# Tuning a minibinder against the UPF0102 protein DRQ17_01990

Our starting design is a helical minibinder of 65 residues. It lays its second and third helices across a patch of helix, strand and loop on its target, the bacterial UPF0102 protein DRQ17_01990.

Target sequence: MVHAPYTGGHSDLSPKYRDIGEKTAVDFLLKKGYKILEKNFRFGKLEVDIIALKNDTIVFVEVKRREKSDFGSPEEFVDARKQRRVMKVAKFYMSRNGLFDTHHVRFDVISITGEEILHIEGAYREH

Starting binder: QSKIERVKRVLYEYGMSEELVESFEEVFENNTDGDLIIDIVLDILEVFDVDDEELIEEVIRILSQ

A model of the two together, with the target as the first chain:
Amino acid sequence: MVHAPYTGGHSDLSPKYRDIGEKTAVDFLLKKGYKILEKNFRFGKLEVDIIALKNDTIVFVEVKRREKSDFGSPEEFVDARKQRRVMKVAKFYMSRNGLFDTHHVRFDVISITGEEILHIEGAYREH
Amino acid sequence: QSKIERVKRVLYEYGMSEELVESFEEVFENNTDGDLIIDIVLDILEVFDVDDEELIEEVIRILSQ
Repeated sequence: MVHAPYTGGHSDLSPKYRDIGEKTAVDFLLKKGYKILEKNFRFGKLEVDIIALKNDTIVFVEVKRREKSDFGSPEEFVDARKQRRVMKVAKFYMSRNGLFDTHHVRFDVISITGEEILHIEGAYREH
Repeated sequence: QSKIERVKRVLYEYGMSEELVESFEEVFENNTDGDLIIDIVLDILEVFDVDDEELIEEVIRILSQ
């Protein structure tokens, strides 16, 4: 018997779809030698999908699921306002954890189109 | 009264969430530079979509004393 799809939230399908894409991105990053520090890190109205570590770099990752593969487009789907807000979250995270003196910050996008995974390292940066 | 306790009281009076208040506390716990503290707490307010000018001014006033 299929249990009712509603499990307690307004967008109860959204967490399920995000979880699948996030798990795929986490597995991908682990295979590339990243350490996962946080998943679904919530800060105010903003959620950062994955915070990861490789070498001396803390990486803030946005995971996007796409139905079509458009070359050069995945990074454009983090609009300028969200980019600025993620950068503020990164500043808070680095400060809270005492990481400014020992680590660099990078902002990545992982785009998942069907079974294809595109990892854009340094998709945006503070200018 | 410490600056953080005064700020917390104001935040609660304006109906700010426990999550926001805890974020402020973490900044105070891990930083001693007053200008850096102000910069980060203003970022917290922005990320939480807080645009109440009177609240923002009161927070700055307390932290600048």

All structures and binding effects here are computed, and none has been measured in a laboratory.

At the center of the site, the target's F43 and F92 meet the binder's S23, V27, I40, I44, V47 and F48. Around them lie the target's positively charged R81, R85, K88, K91 and R96, which pair with the binder's acidic E26, D39, D43, E46 and D49. Each variant below is compared with the parent sequence, meaning the best design up to that point.

## 1. E46→M

As a result of E46→M, predicted affinity decreases. The binder's E46, on helix 3, packs against the target's K88 and forms a salt bridge with it. Methionine has similar reach but no charge, and the variant finds no reliable docking position. The lost charge pairing is a likely cause.

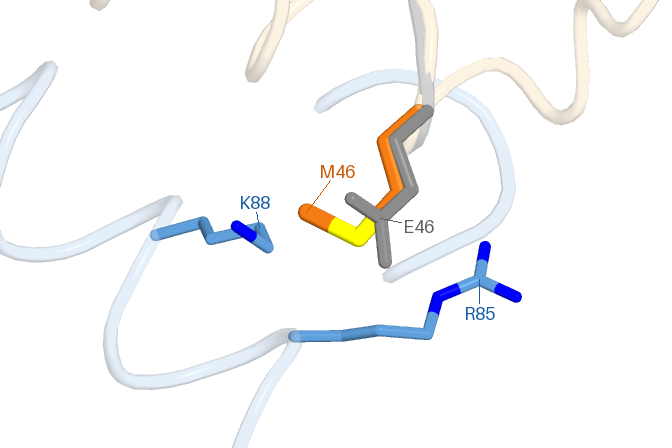
E46→M laid onto the parent's pose near target R85 and K88, with the old side chain gray, the new one orange and target residues blue. In every panel, a dashed line is a polar contact in that particular model; the description keeps to bonds found in a majority of the models.

## 2. E19→R, N30→F, D43→N, D49→E

As for E19→R, N30→F, D43→N and D49→E, the binder ends up binding far worse in the prediction. On helix 2 of the parent, E19 and N30 hydrogen-bond to the target backbone at G44 and R96. The binder's D43 pairs with target K88 and K91, and its D49 with target R81 and R85.

The variant cannot be placed with confidence. Making the binder less negative probably suits this basic surface poorly, but no single mutation can be blamed.

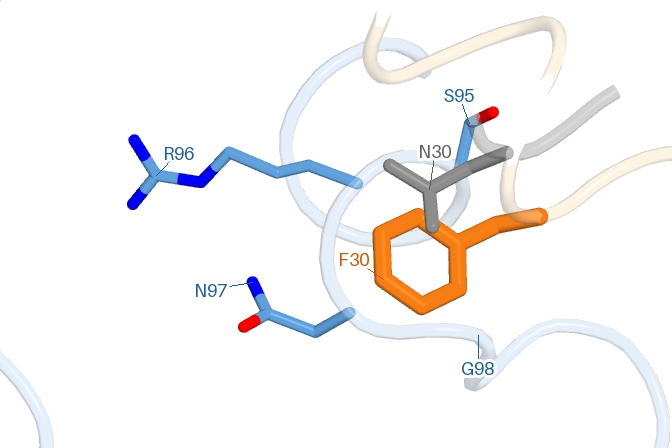
N30→F beside target S95, R96, N97 and G98.

## 3. D43→A, I44→A, E46→L, F48→A

In terms of predicted binding, the set D43→A, I44→A, E46→L and F48→A is a large step backward from the parent sequence. These helix 3 mutations remove the acids facing target K88 and K91. They also trim I44, which touches target F43 and F92, and F48, which touches target F43 and G44. No dependable pose emerges, plausibly because charge pairing and hydrophobic cover go together.

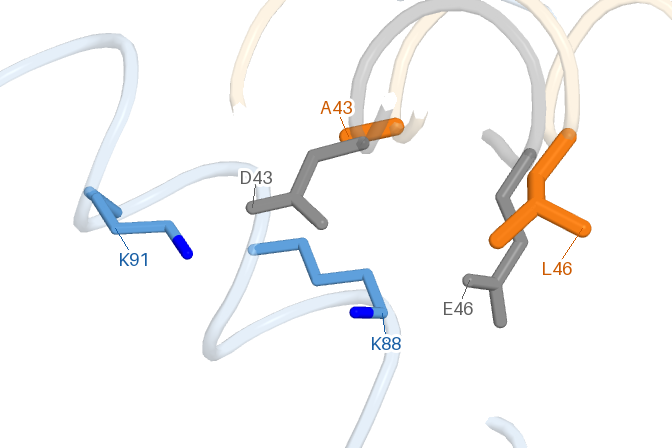
E46→L and D43→A laid onto the parent's pose, facing target K88 and K91.

## 4. R61→E

As a result of R61→E, predicted affinity holds about steady. The position is on the binder's helix 4, where neither side chain makes lasting contact with the target. Extra negative charge seems to offer little this far from the interface, and the parent keeps R61.

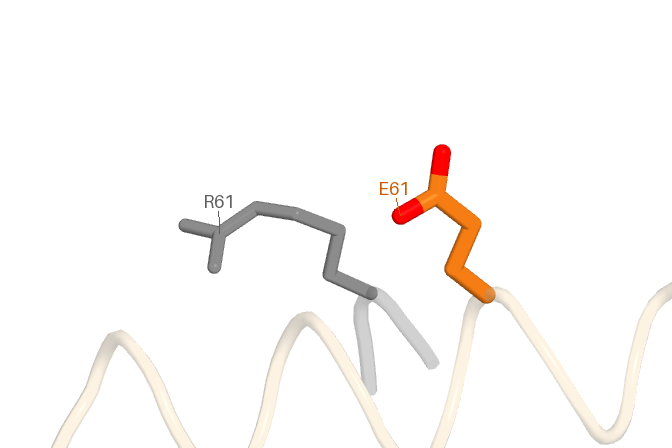
R61→E, with no target residue near enough to draw.

## 5. D49→Q

As for D49→Q, the binder is expected to end up binding worse. D49 sits in the loop after helix 3 and forms salt bridges with target R81 and R85. Glutamine can hydrogen-bond but is neutral, and the docking becomes uncertain. This suggests that the loop benefits from a negative charge near the target's basic residues.

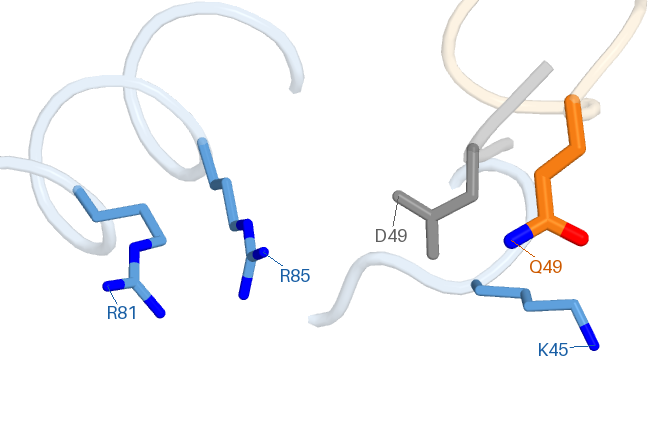
D49→Q near target K45, R81 and R85.

## 6. E19→Y, E46→T, V47→W, F48→Y

In terms of modelled binding, combining E19→Y, E46→T, V47→W and F48→Y is a major setback. The parent's V47 nestles among target F43, K88 and V89, with its neighbor F48 against target F43 and G44. Larger rings could crowd that spot, while the other mutations remove the side chains that bond to target G44 and K88. With no trustworthy pose, these explanations cannot be separated.

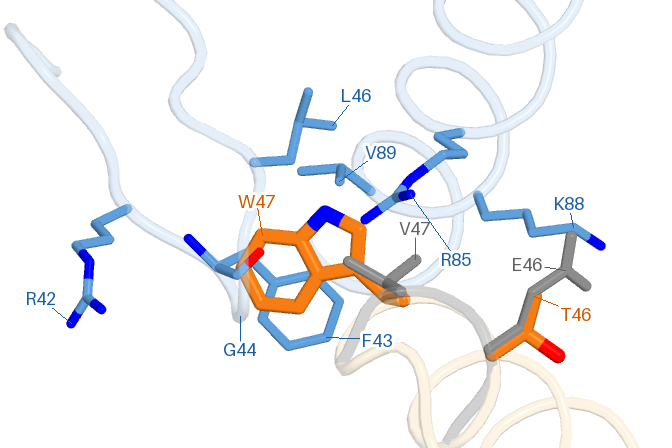
V47→W and E46→T laid onto the parent's pose, among target R42, F43, G44, L46, R85, K88 and V89.

## 7. V27→Y

As a result of V27→Y, computed affinity drops. The binder's V27, on helix 2, rests against target F92. Tyrosine could in principle stack on that ring, but the variant has no well-defined placement. The space may only accommodate a compact side chain.

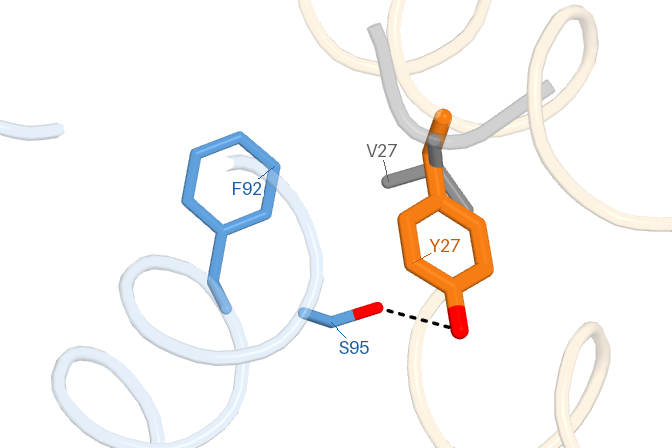
V27→Y next to target F92 and S95.

## 8. I40→L

As for I40→L, the binder ends up with far better predicted binding. On helix 3, I40 packs against target F92, whereas L40 lies against target K91. The binder's E26 now touches target F92 and the backbone of its E46 hydrogen-bonds to target R85, while its N30 stops packing on target R96.

Leucine branches farther from the backbone than isoleucine and is generally more comfortable in a helix. That shape may suit the hydrocarbon stem of the lysine and let both binder helices settle better. This variant becomes the parent sequence.

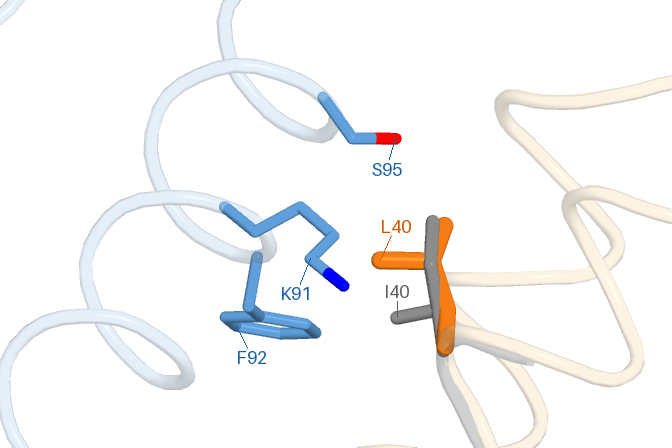
I40→L with target K91, F92 and S95.

## 9. E19→K, E26→Q, D39→L, L40→F

In terms of predicted binding, E19→K, E26→Q, D39→L and L40→F together fall far behind the parent sequence. The binder's E19 only grazes the target here, but its E26 and D39 form salt bridges with target R96 and K91. The variant gives up those acids, adds a positive charge and puts a rigid ring where leucine met target K91. It does not dock convincingly, and either charge or crowding could be responsible.

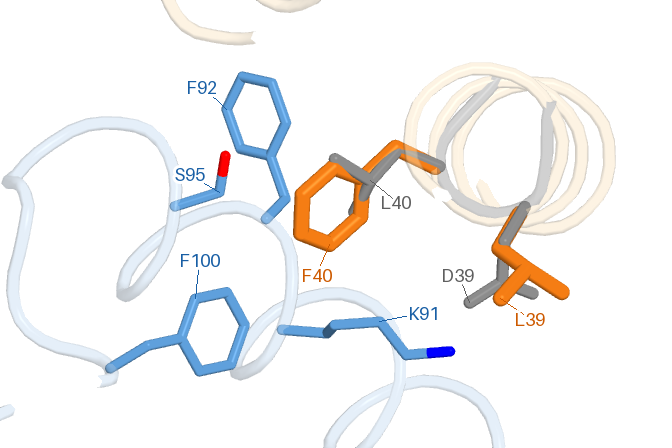
L40→F and D39→L laid onto the parent's pose, near target K91, F92, S95 and F100.

## 10. S23→A, I44→R, E46→D, D49→S

As a result of S23→A, I44→R, E46→D and D49→S, predicted affinity falls sharply. In the parent, S23 touches target F43, and I44 touches both target F43 and F92. Arginine at 44 brings a long, charged side chain to that hydrophobic center. The acid facing target K88 also gets shorter, and the one facing target R81 and R85 disappears. Any of these could contribute to the lack of a reliable pose.

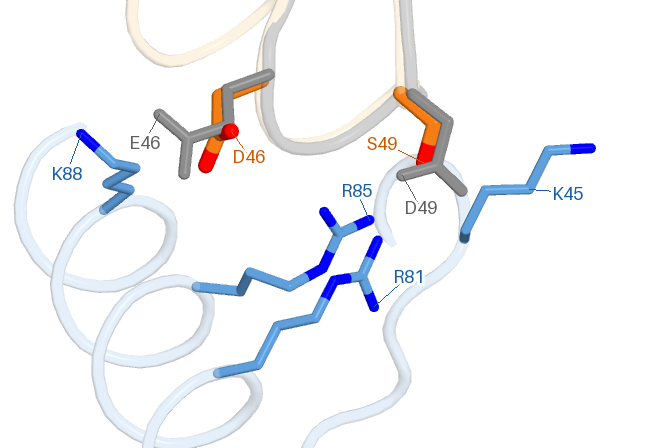
E46→D and D49→S laid onto the parent's pose, with target K45, R81, R85 and K88.

## 11. E46→A

As for E46→A, the binder ends up binding far worse in the model. Alanine can neither lie along target K88 nor pair with its charge, and no clear binding position remains. Taken with the methionine variant, this suggests that glutamate's charge matters here, and perhaps its length too.

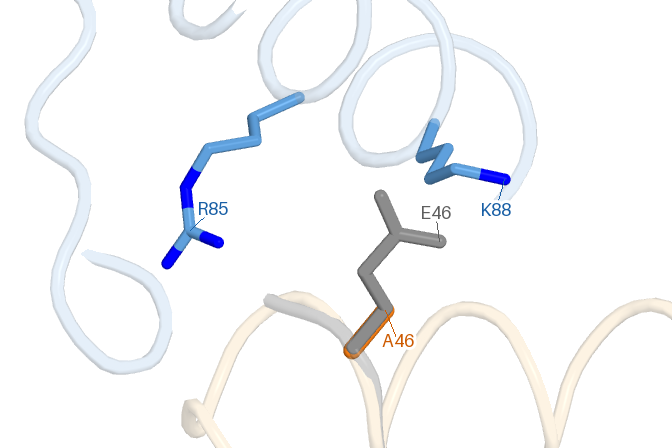
E46→A laid onto the parent's pose beside target R85 and K88.

## 12. D43→S

In terms of predicted binding, D43→S is neither a gain nor a loss. Serine still packs on target K88 but gives up the salt bridges to target K88 and K91. Nearby, the binder's L40 gains contact with target S95 and its V47 loses contact with target K88.

The binder's D43 and E46 reach the same lysine, yet only D43 appears dispensable. With nothing gained, the parent keeps its aspartate.

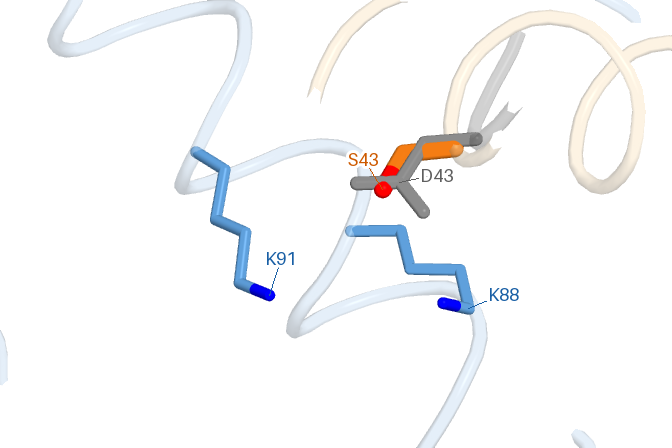
D43→S facing target K88 and K91.

## 13. N30→Y, V47→L, F48→W, D49→Y

As a result of N30→Y, V47→L, F48→W and D49→Y, expected affinity decreases. The larger side chains do find partners. Y30 packs on target R96, which asparagine only brushed, L47 adds packing on target R85, and W48 stays against target F43 and G44. Y49 lies against target K45 and R85.

However, the loop's salt bridges to target R81 and R85 are gone. The binder's I44 also leaves target F92, and its E46 loses the backbone hydrogen bond to target R85. The added bulk apparently fails to make up for these losses.

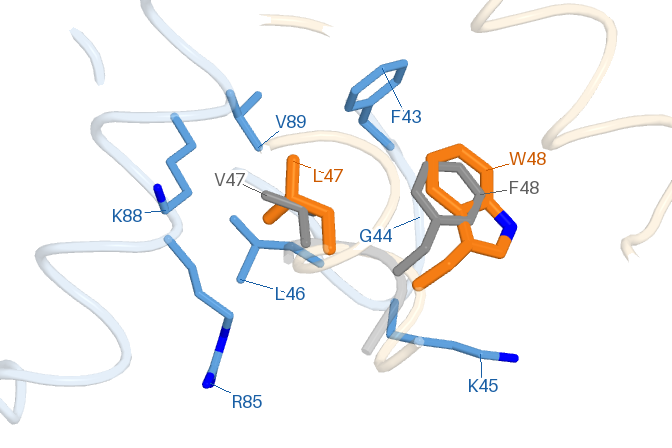
V47→L and F48→W among target F43, G44, K45, L46, R85, K88 and V89.

## 14. V47→Q

As for V47→Q, the binder ends up with weaker predicted binding. Valine packs on target F43, K88 and V89. Glutamine instead hydrogen-bonds to the target backbone at F43 and K45 and touches target L46.

The whole pose shifts. The binder's L36 meets target K91 and S95, and its L40 meets target F43. Meanwhile, the binder's S23 leaves target F43, its I44 leaves target F92, and its E26 loses the salt bridge to target R96. Satisfying a long polar side chain here seems to cost the fit elsewhere.

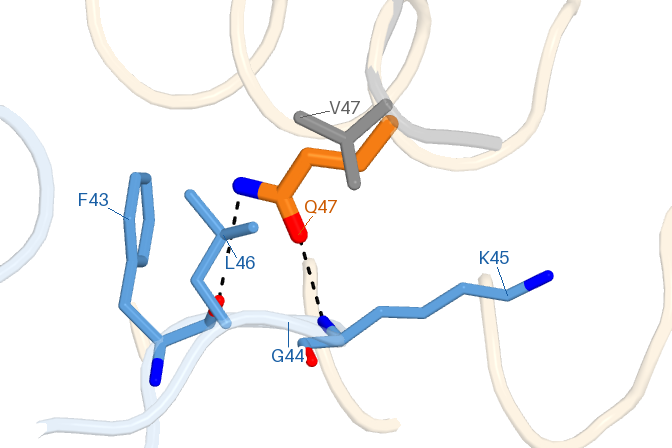
V47→Q with the old binder laid onto the new pose, beside target F43, G44, K45 and L46.

## 15. E26→I

In terms of predicted binding, E26→I is an improvement over the parent sequence. On helix 2, glutamate packs on target F92 and R96 and forms a salt bridge with the arginine. Isoleucine keeps the packing without the charge. A hydrophobic side chain probably suits the phenylalanine ring and the arginine's stem well enough to outweigh the lost salt bridge. I26 joins L40 in the parent.

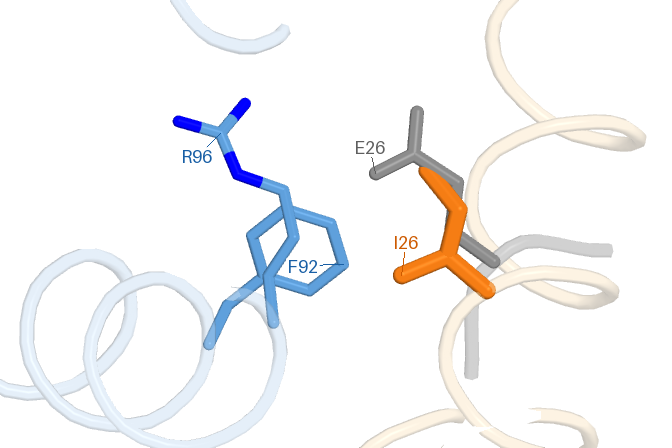
E26→I against target F92 and R96.

## 16. I38→K, I44→T, V47→A, D49→E

As a result of I38→K, I44→T, V47→A and D49→E, predicted affinity increases. Position 38, on helix 3, has no stable target contact before or after. T44 keeps target F43 but lets go of F92. A47 retains target F43 and the hydrogen bond between its own backbone and that of target K45, trading target K88, V89 and R85 for L46. E49 still packs on target K45, without the salt bridges to R81 and R85.

Elsewhere, the binder's N30 regains packing on target R96. Its S23 leaves target F43, its D39 loses the salt bridge to target K91, and its E46 loses the backbone bond to target R85.

The contacts do not readily explain the gain. Smaller side chains may let helix 3 sit more comfortably, but no mutation can be credited individually. All four pass into the parent.

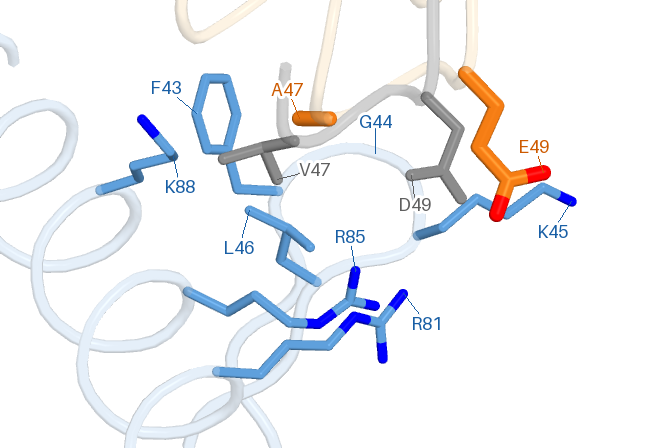
V47→A and D49→E with target F43, G44, K45, L46, R81, R85 and K88.

## 17. V7→A

As for V7→A, the binder is predicted to end up binding far worse. Neither side chain at this helix 1 position holds a contact with the target. Even so, the binder's V27 loses target F92, while its L36 picks up target K91 and F100. The effect looks indirect: valine may support the fold that positions the binding helices. The parent keeps V7.

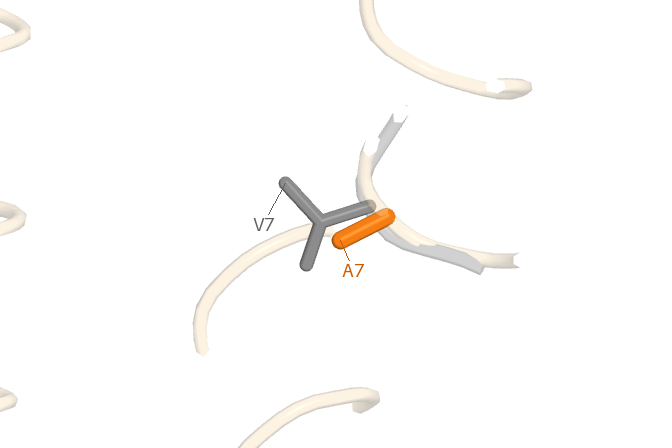
V7→A, with no target residue close enough to show.

## The best design and what this target wants

The best design is variant 16, which carries E26→I, I38→K, I40→L, I44→T, V47→A and D49→E. Its interface is modelled with confidence, and it is predicted to bind far better than the starting design.

Final binder: QSKIERVKRVLYEYGMSEELVESFEIVFENNTDGDLIKDLVLDTLEAFEVDDEELIEEVIRILSQ

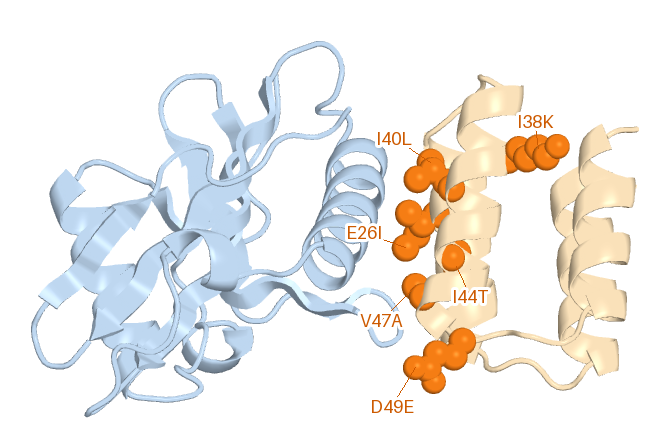
The final complex, with the target pale blue, the binder pale orange and side chains that differ from the start as orange spheres.

The predictions favor modestly sized hydrophobic side chains along the target's F92, K91 and R96. On the binder, that means leucine at 40, isoleucine at 26 and valine at 27, and the first two each bring a gain on their own. Around target F43 and G44, the best design uses small residues at 44 and 47 beside the retained F48, though the evidence for T44 and A47 comes only from a combined change.

Charge helps selectively. The predictions favor glutamate at binder position 46, facing target K88, and an acid at 49, even though its salt bridges need not persist. Position 43 accepts serine as well as aspartate. At the edges of the final interface, the binder's E19 pairs with target R42, its N30 packs on target R96, and its N31 hydrogen-bonds to target S95.

The same predictions argue against tyrosine at 27, glutamine at 47, neutral replacements at 46 or 49, and introducing several bulky residues at once. They also favor keeping valine at 7, which seems to matter without touching the target.